The target is the ribonuclease VapC from Alphaproteobacteria.

Target sequence: MAGALLDTHALYWAVSGESRLSSQAVTVFGQSQTDGRLFISPISAWEMSLAAQKRVNALNFGNLSLEEWFSRARKQILFRPLPITQRIAIEAATVAKDTGHRDPADCYMIATARVRKIPVITRDAVILKIAASGYVSAIAC

Starting binder sequence: MSDEEKERIAEEAYRILKRKFPGLSKKVSDEEFLRKLRKEIKKIVEKYPPPDSTEKELEELRGYLLAMVWMKWRREEAAA

Co-folded model of the target and the binder:
């Protein structure tokens, strides 16, 4: 039916199990999986690649390369990537203007969710605040 | 239904299905595995419906159970 977009931390937690997802998020997750409409953005690969380059490792990939991690993650939670189209890139710039929030990753996530008319599953307080105004649909996880 | 109750039901559903269909995830495609789990979870919920549940609440529970069983099964496979 509608589907849902996982933000980067939601993806990581769903795969790793290091943090419990909310019951509401899990329900939407399962419904989206059943319909083949659980999505991620390529921006998450970019974000996790940057995190892997830091001296202080906030994310645990075990002994896996990031490519191996994503391959395994896909099998664990059956997501499909949504490409970043020209329309989404233009929308991301509009998101930055409309909201005053300039984090490129968040703008791309919000733009993807808006263009595709699906909620973002997230724990990010800024995204949730933007969603509270009706600008984007979000599900707290 | 409380989150704690949903988690308990999900754990029990996982144990039942893992015992009944050992190694199923390795024998069929991911799509077939999902379809099988969805069908079996529907049977479990029909046999043991939570009291006073609407059909919408049962549908939500089935989705929740599918996600939890799927993630646990795959996570344990990855750890093996």

All structures and effects described here come from a structural model, so they are plausible predictions that no experiment has verified.

## Mutant 1: positions 34 and 78

Mutating the starting binder with L34M and A78D is predicted to be harmful. L34, on the binder's second helix, rests against target L78, while A78, on the third helix, grazes target Q76. Methionine is more flexible than leucine, and aspartate adds charge and favors helices less than alanine. Either could matter, but the model cannot place the mutant reliably. The starting design remains the current lead.

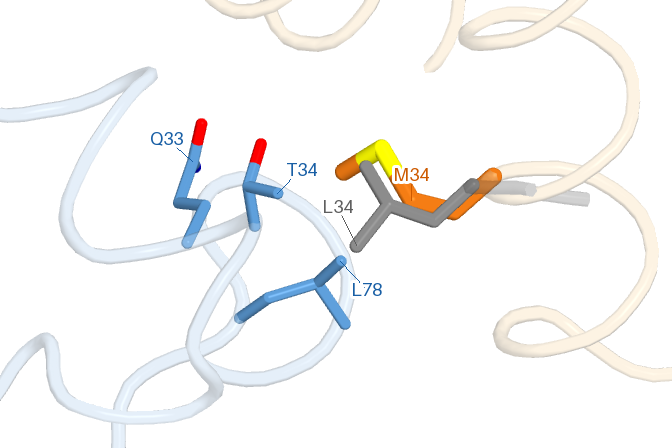
L34M near target Q33, T34 and L78, with the old side chain in gray, the new one in orange and target residues in blue. Only one of the repeated predictions is pictured each time, with dashes for its possible hydrogen bonds; the description keeps to bonds found in a majority of the models.

## Mutant 2: positions 30, 74 and 78

The combination of D30A, R74A and A78T underperforms in silico. In the current lead, D30 touches target L78, and R74 lies along target K75 and Q76, hydrogen bonding to the K75 backbone. Alanines remove that reach and polarity, while threonine puts a branched side chain near target Q76. The new complex is too uncertain to show which change matters.

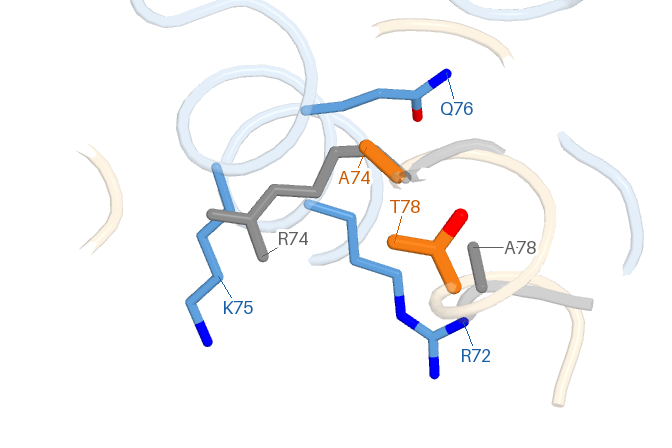
R74A and A78T beside target R72, K75 and Q76.

## Mutant 3: positions 60 and 64

Together, E60F and Y64F are predicted to be severely damaging. Binder E60 ordinarily meets target T27, and Y64 covers target S23 and V26. One mutation exchanges a carboxylate for a bulky nonpolar ring, and the other removes only a hydroxyl. The mutant has no dependable docking, perhaps because this partly polar surface suits polar partners.

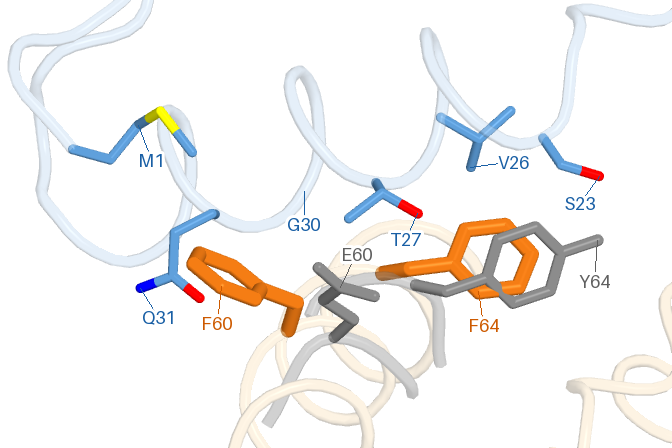
E60F and Y64F with target S23, V26, T27 and Q31.

## Mutant 4: positions 78 and 79

A78M with A79R is predicted to be harmless, though no improvement. Methionine turns the binder's glancing contact with target Q76 into a fuller one, while position 79 makes no lasting contact as either residue. Extra packing at this end of the helix seems to add little, and neither mutation is kept.

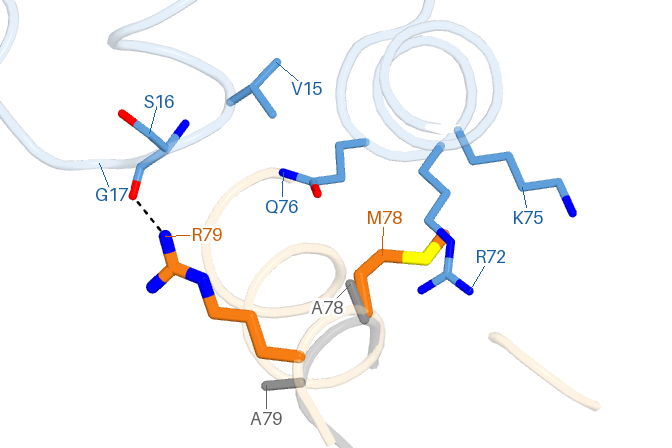
A78M and A79R near target V15, S16, K75 and Q76.

## Mutant 5: positions 60, 70 and 74

The mutant bearing E60H, W70M and R74L underperforms by a wide margin in silico. Binder W70 leans on target L78 and hydrogen bonds to the backbone of target Q76, next to the bond from R74 to target K75. Methionine and leucine side chains can donate neither bond, and histidine alters the partner of target T27. These changes may together explain why no credible complex emerges.

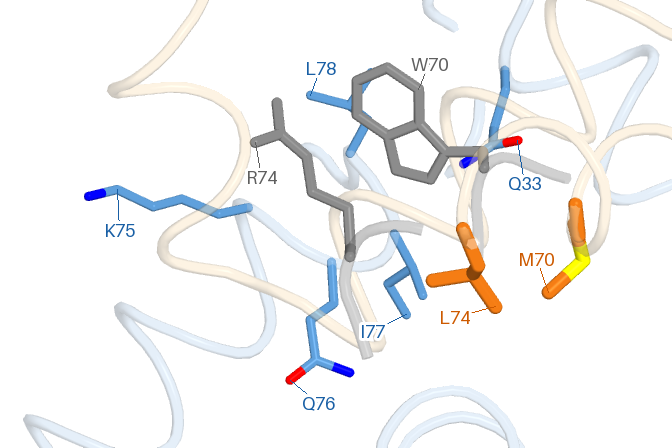
W70M and R74L, laid onto the earlier design's pose, with target K75, Q76, I77 and L78.

## Mutant 6: positions 74 and 78

Pairing R74E with A78Y is predicted to be very harmful. Unlike arginine, glutamate cannot donate a side-chain hydrogen bond to the backbone of target K75. Tyrosine, meanwhile, needs much more room beside target Q76 than alanine does. Lost bonding and crowding are both possible causes, but the mutant's placement is too doubtful to confirm either.

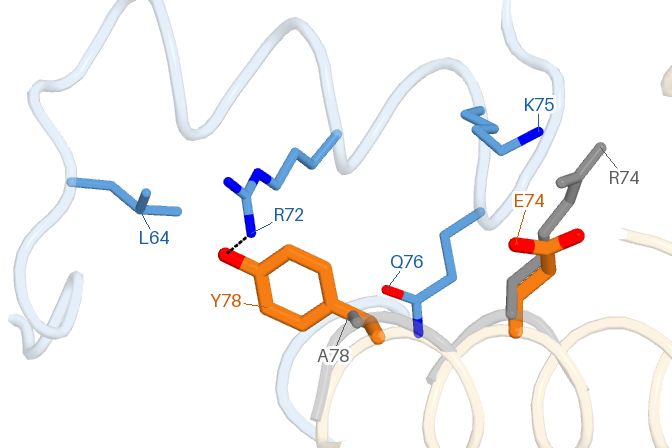
R74E and A78Y alongside target R72, K75 and Q76.

## Mutant 7: positions 68 and 70

M68K and W70F are predicted to be tolerated, leaving performance about level. Lysine still touches target V26, presumably through its hydrocarbon stem. Phenylalanine gives up the tryptophan's hydrogen bond but sits against target Q76 and L78. The salt bridge from binder E7 to target R20 also disappears, so neither polar interaction appears essential here. The current lead is unchanged.

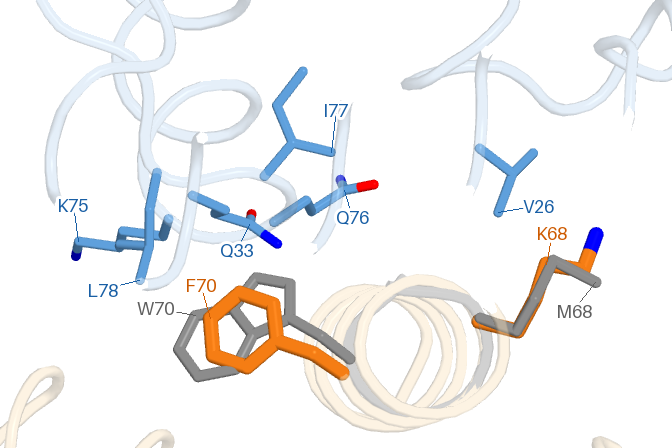
M68K and W70F with target V26, Q76, I77 and L78.

## Mutant 8: positions 38 and 64

A large loss in silico follows R38E and Y64N. In the current lead, R38 lies against target T34, and the Y64 ring spans target S23 and V26. Asparagine offers much less surface than that ring, while glutamate shortens position 38 and reverses its charge. Poorer packing is a reasonable inference, although the new contacts cannot be established.

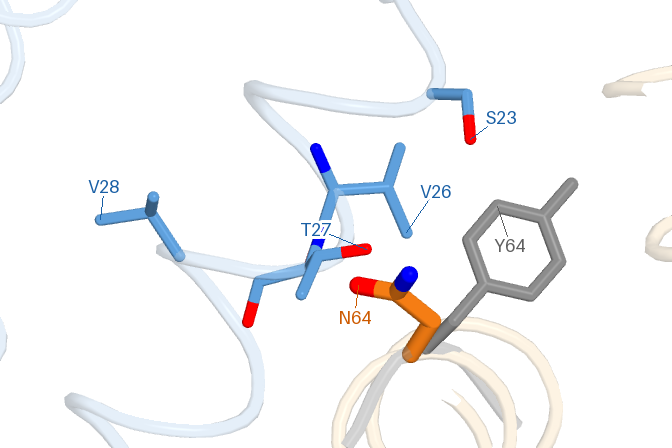
Y64N, laid onto the earlier design's pose, near target S23, V26 and T27.

## Mutant 9: positions 3 and 67

D3E combined with A67E is predicted to be highly damaging. Binder D3, on the first helix, hydrogen bonds to target S23, and A67 nestles against target V26 and F29. That nonpolar site probably has little room for a charged glutamate, though lengthening residue 3 could also upset its bond. The model finds no convincing arrangement.

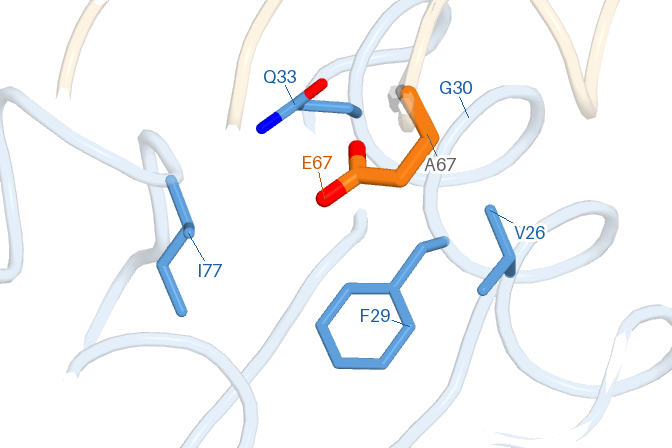
A67E among target V26, F29, G30 and I77.

## Mutant 10: positions 7 and 70

With E7R and W70Y, the binder greatly outperforms the current lead in silico. Tyrosine lies against target Q76 and L78, and the hydrogen bond from position 70 moves from the backbone of target Q76 to that of K75. R7 forfeits the salt bridge to target R20, yet rests against it despite their like charges and bonds to the backbone of target L21.

Binder E4 now pairs with target R20, possibly easing the repulsion. Binder D30 also gains a salt bridge to target K75, and L34 reaches target Q33. The benefit may lie in this broader adjustment and cannot be assigned to one mutation. Both are carried forward.

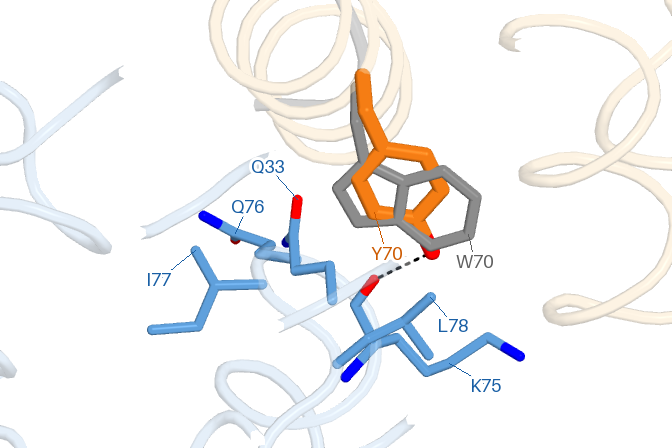
W70Y with target Q33, K75, Q76, I77 and L78.

## Mutant 11: positions 38, 59 and 64

R38Q, E59V and Y64V are jointly predicted to be very harmful. Y64 in the current lead spreads over target S23, V26 and T27, a span valine is unlikely to match. Binder R38 touches target T34, and E59 only skims target Q31. Two beta-branched valines may also weaken the third helix. How the mutant would sit remains unresolved.

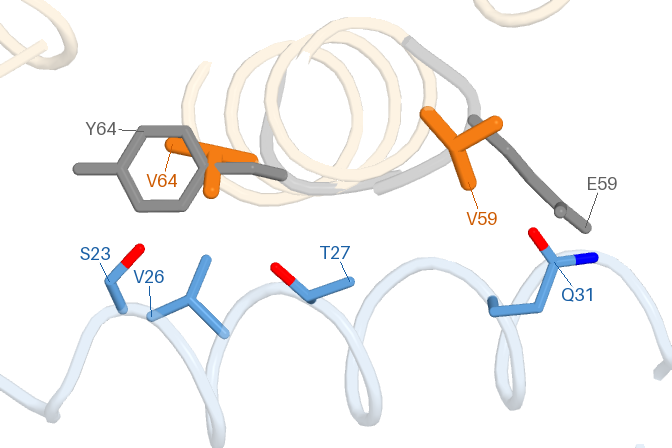
Y64V and E59V near target S23, V26, T27 and Q31.

## Mutant 12: positions 74 and 75

The R74Q and R75K mutant underperforms sharply in silico. Glutamine removes a like-charge encounter with target K75 and touches both it and target Q76. At binder position 75, lysine bonds to the backbone of target S16 in place of A14 and also meets Q76. Farther away, binder E4 loses its salt bridge to target R20, and D30 leaves target L78. Even these modest substitutions appear to disturb the wider fit.

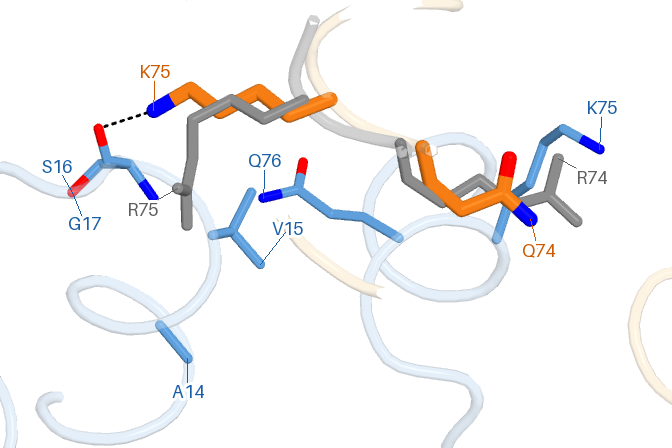
R74Q and R75K beside target A14, S16, K75 and Q76.

## Mutant 13: positions 27 and 60

K27Q with E60D is predicted to be helpful. The shorter acid keeps its contact with target T27 and adds a hydrogen bond to target Q31, suggesting a better-placed carboxylate. Binder Y70 gains contact with target I77, while D30 parts from target L78. Binder residue 27, in a loop, has no persistent contact but could contribute indirectly. This mutant becomes the current lead.

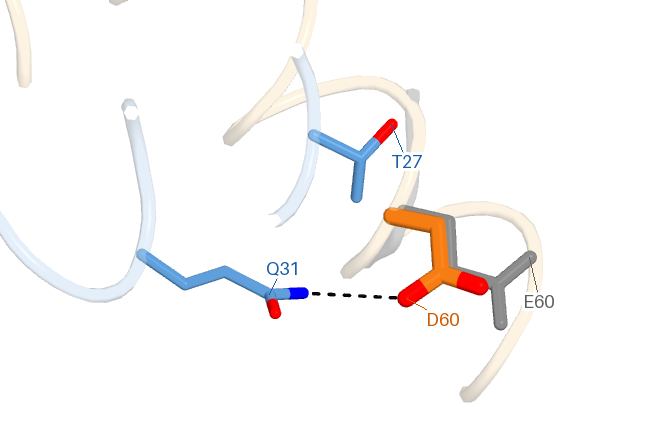
E60D with target T27 and Q31.

## Mutant 14: positions 21 and 34

Adding F21L and L34H is predicted to be advantageous. Histidine preserves leucine's contacts with target Q33 and L78, adds T34 and hydrogen bonds to Q33. A polar ring plausibly suits this mixed surface, though binder residue 21, which makes no steady contact, might act through the fold. At target S23, binder D3 gains a hydrogen bond as K6 loses one, and Y70 withdraws from target I77. Both mutations are retained.

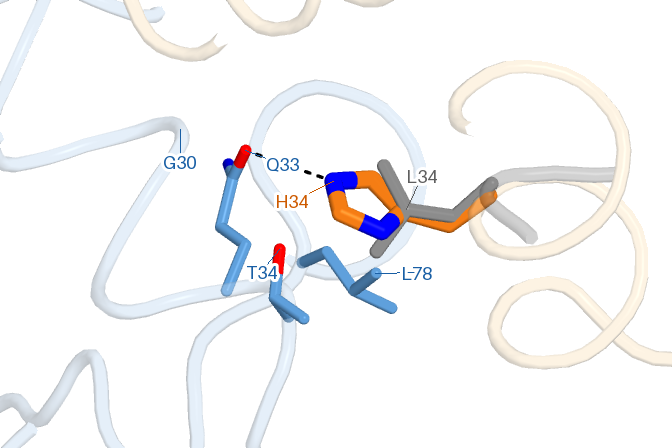
L34H near target G30, Q33, T34 and L78.

## Mutant 15: positions 6, 38 and 66

A binder carrying K6L, R38Y and L66I outperforms the current lead in silico and replaces it. Where L66 only brushes target G30 and T34, isoleucine settles onto G30, whose lack of a side chain permits close approach. Tyrosine inherits the contact with target T34, residue 6 remains marginal at target S23, and binder A67 loses target F29. A closer fit over the glycine may help, but no mutation is isolated.

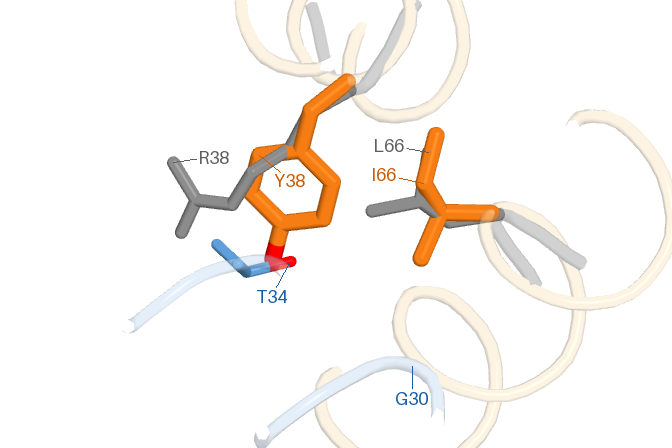
L66I and R38Y with target G30 and T34.

## Mutant 16: positions 38, 64 and 70

Y38F, Y64P and Y70G are predicted to be severely damaging as a set. Proline removes the ring covering target S23 and V26, and glycine removes the ring against target Q76 and L78 along with its bond to K75. Both also tend to destabilize helices. Losing a hydroxyl near target T34 looks milder, but no trustworthy structure is available to separate the effects.

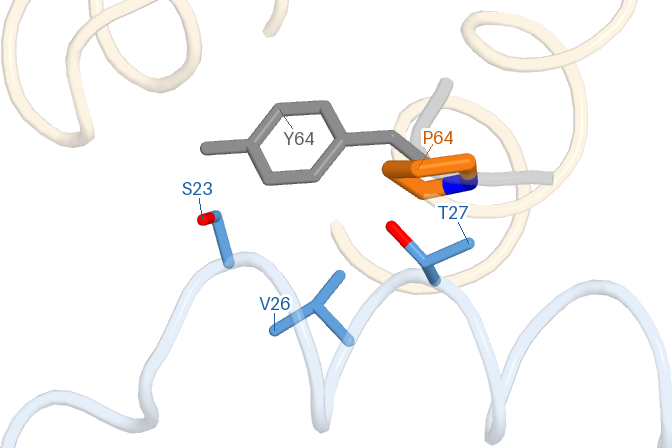
Y64P beside target S23, V26 and T27.

## Mutant 17: positions 30 and 38

With D30Y and Y38S, the design underperforms heavily in silico. Neutral tyrosine cannot reproduce the salt bridge between binder D30 and target K75, and serine offers target T34 little of an aromatic ring's surface. The second helix probably loses support at both sites, although the model leaves the binder's position uncertain.

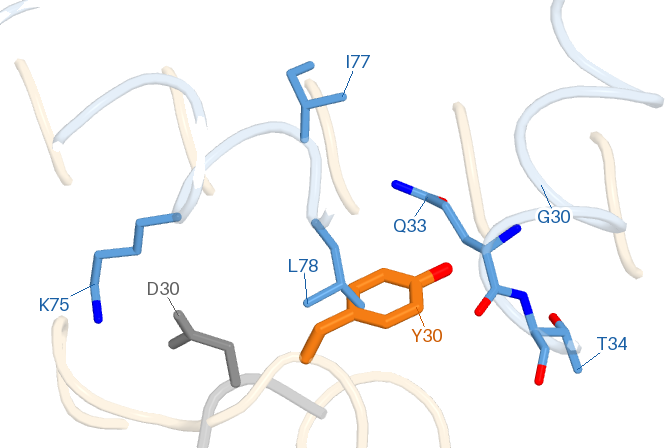
D30Y, laid onto the earlier design's pose, with target Q33, K75, I77 and L78.

## Mutant 18: positions 7 and 60

R7I together with D60E is predicted to be strongly harmful. The binder adopts a different pose: residue 7 leaves target R20 for W46 and S49, while residue 60 leaves target T27 and Q31 for P83. Glutamate at 60 is compatible with the original site in earlier designs, so the new hydrophobic side chain may encourage the move, but the pair does not prove it. Neither mutation is kept.

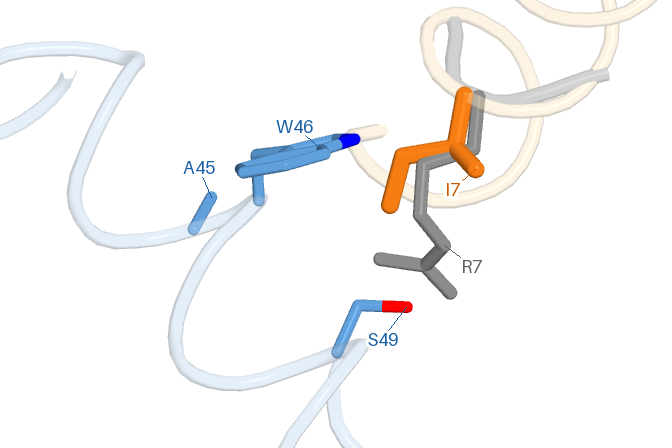
R7I, with the old binder laid onto the new pose, near target A45, W46 and S49.

## What the predictions favor

The best design is mutant 15, which far outperforms the start in silico and has a confidently modelled interface. It carries K6L, E7R, F21L, K27Q, L34H, R38Y, E60D, L66I and W70Y.

Final binder sequence: MSDEELRRIAEEAYRILKRKLPGLSKQVSDEEFHRKLYKEIKKIVEKYPPPDSTEKELEDLRGYLIAMVYMKWRREEAAA

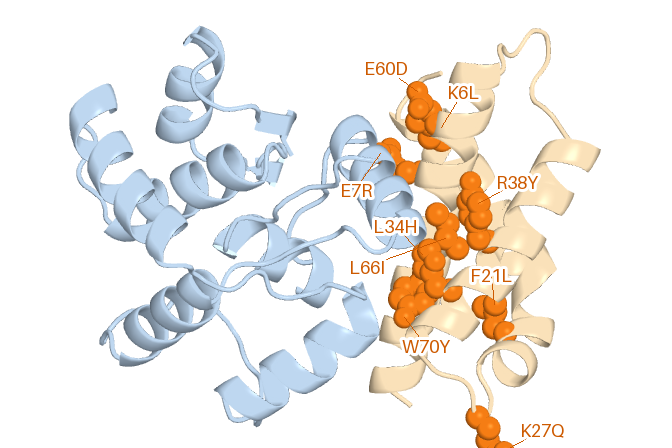
The final complex, with the target in pale blue, the binder in pale orange and side chains that differ from the start as orange spheres.

The predictions favor a binder whose third helix covers target V26, F29, G30 and I77 with largely nonpolar surface: tyrosine at 64, isoleucine at 66, a small residue at 67, a long side chain at 68 and methionine at 71. Beside this patch, binder Y70 and R75 hydrogen bond to the target backbone, and R74 lies along target K75 and Q76.

Around the rim, the favored binder has short acids at 3, 30 and 60, facing target S23, K75 and Q31 respectively. Histidine at 34 bonds to target Q33, a large side chain at 38 covers target T34, and arginine at 7 is accommodated beside target R20 despite its charge.

The predictions argue against charge at binder position 67, loss of the ring at 70, helix-breaking residues in the third helix, and replacement of R7, D30, Y64, R74 or R75. Because every mutant combines mutations, these preferences are inferences, best supported at Y64 and R74, where each replacement tried belongs to a mutant that underperforms in silico.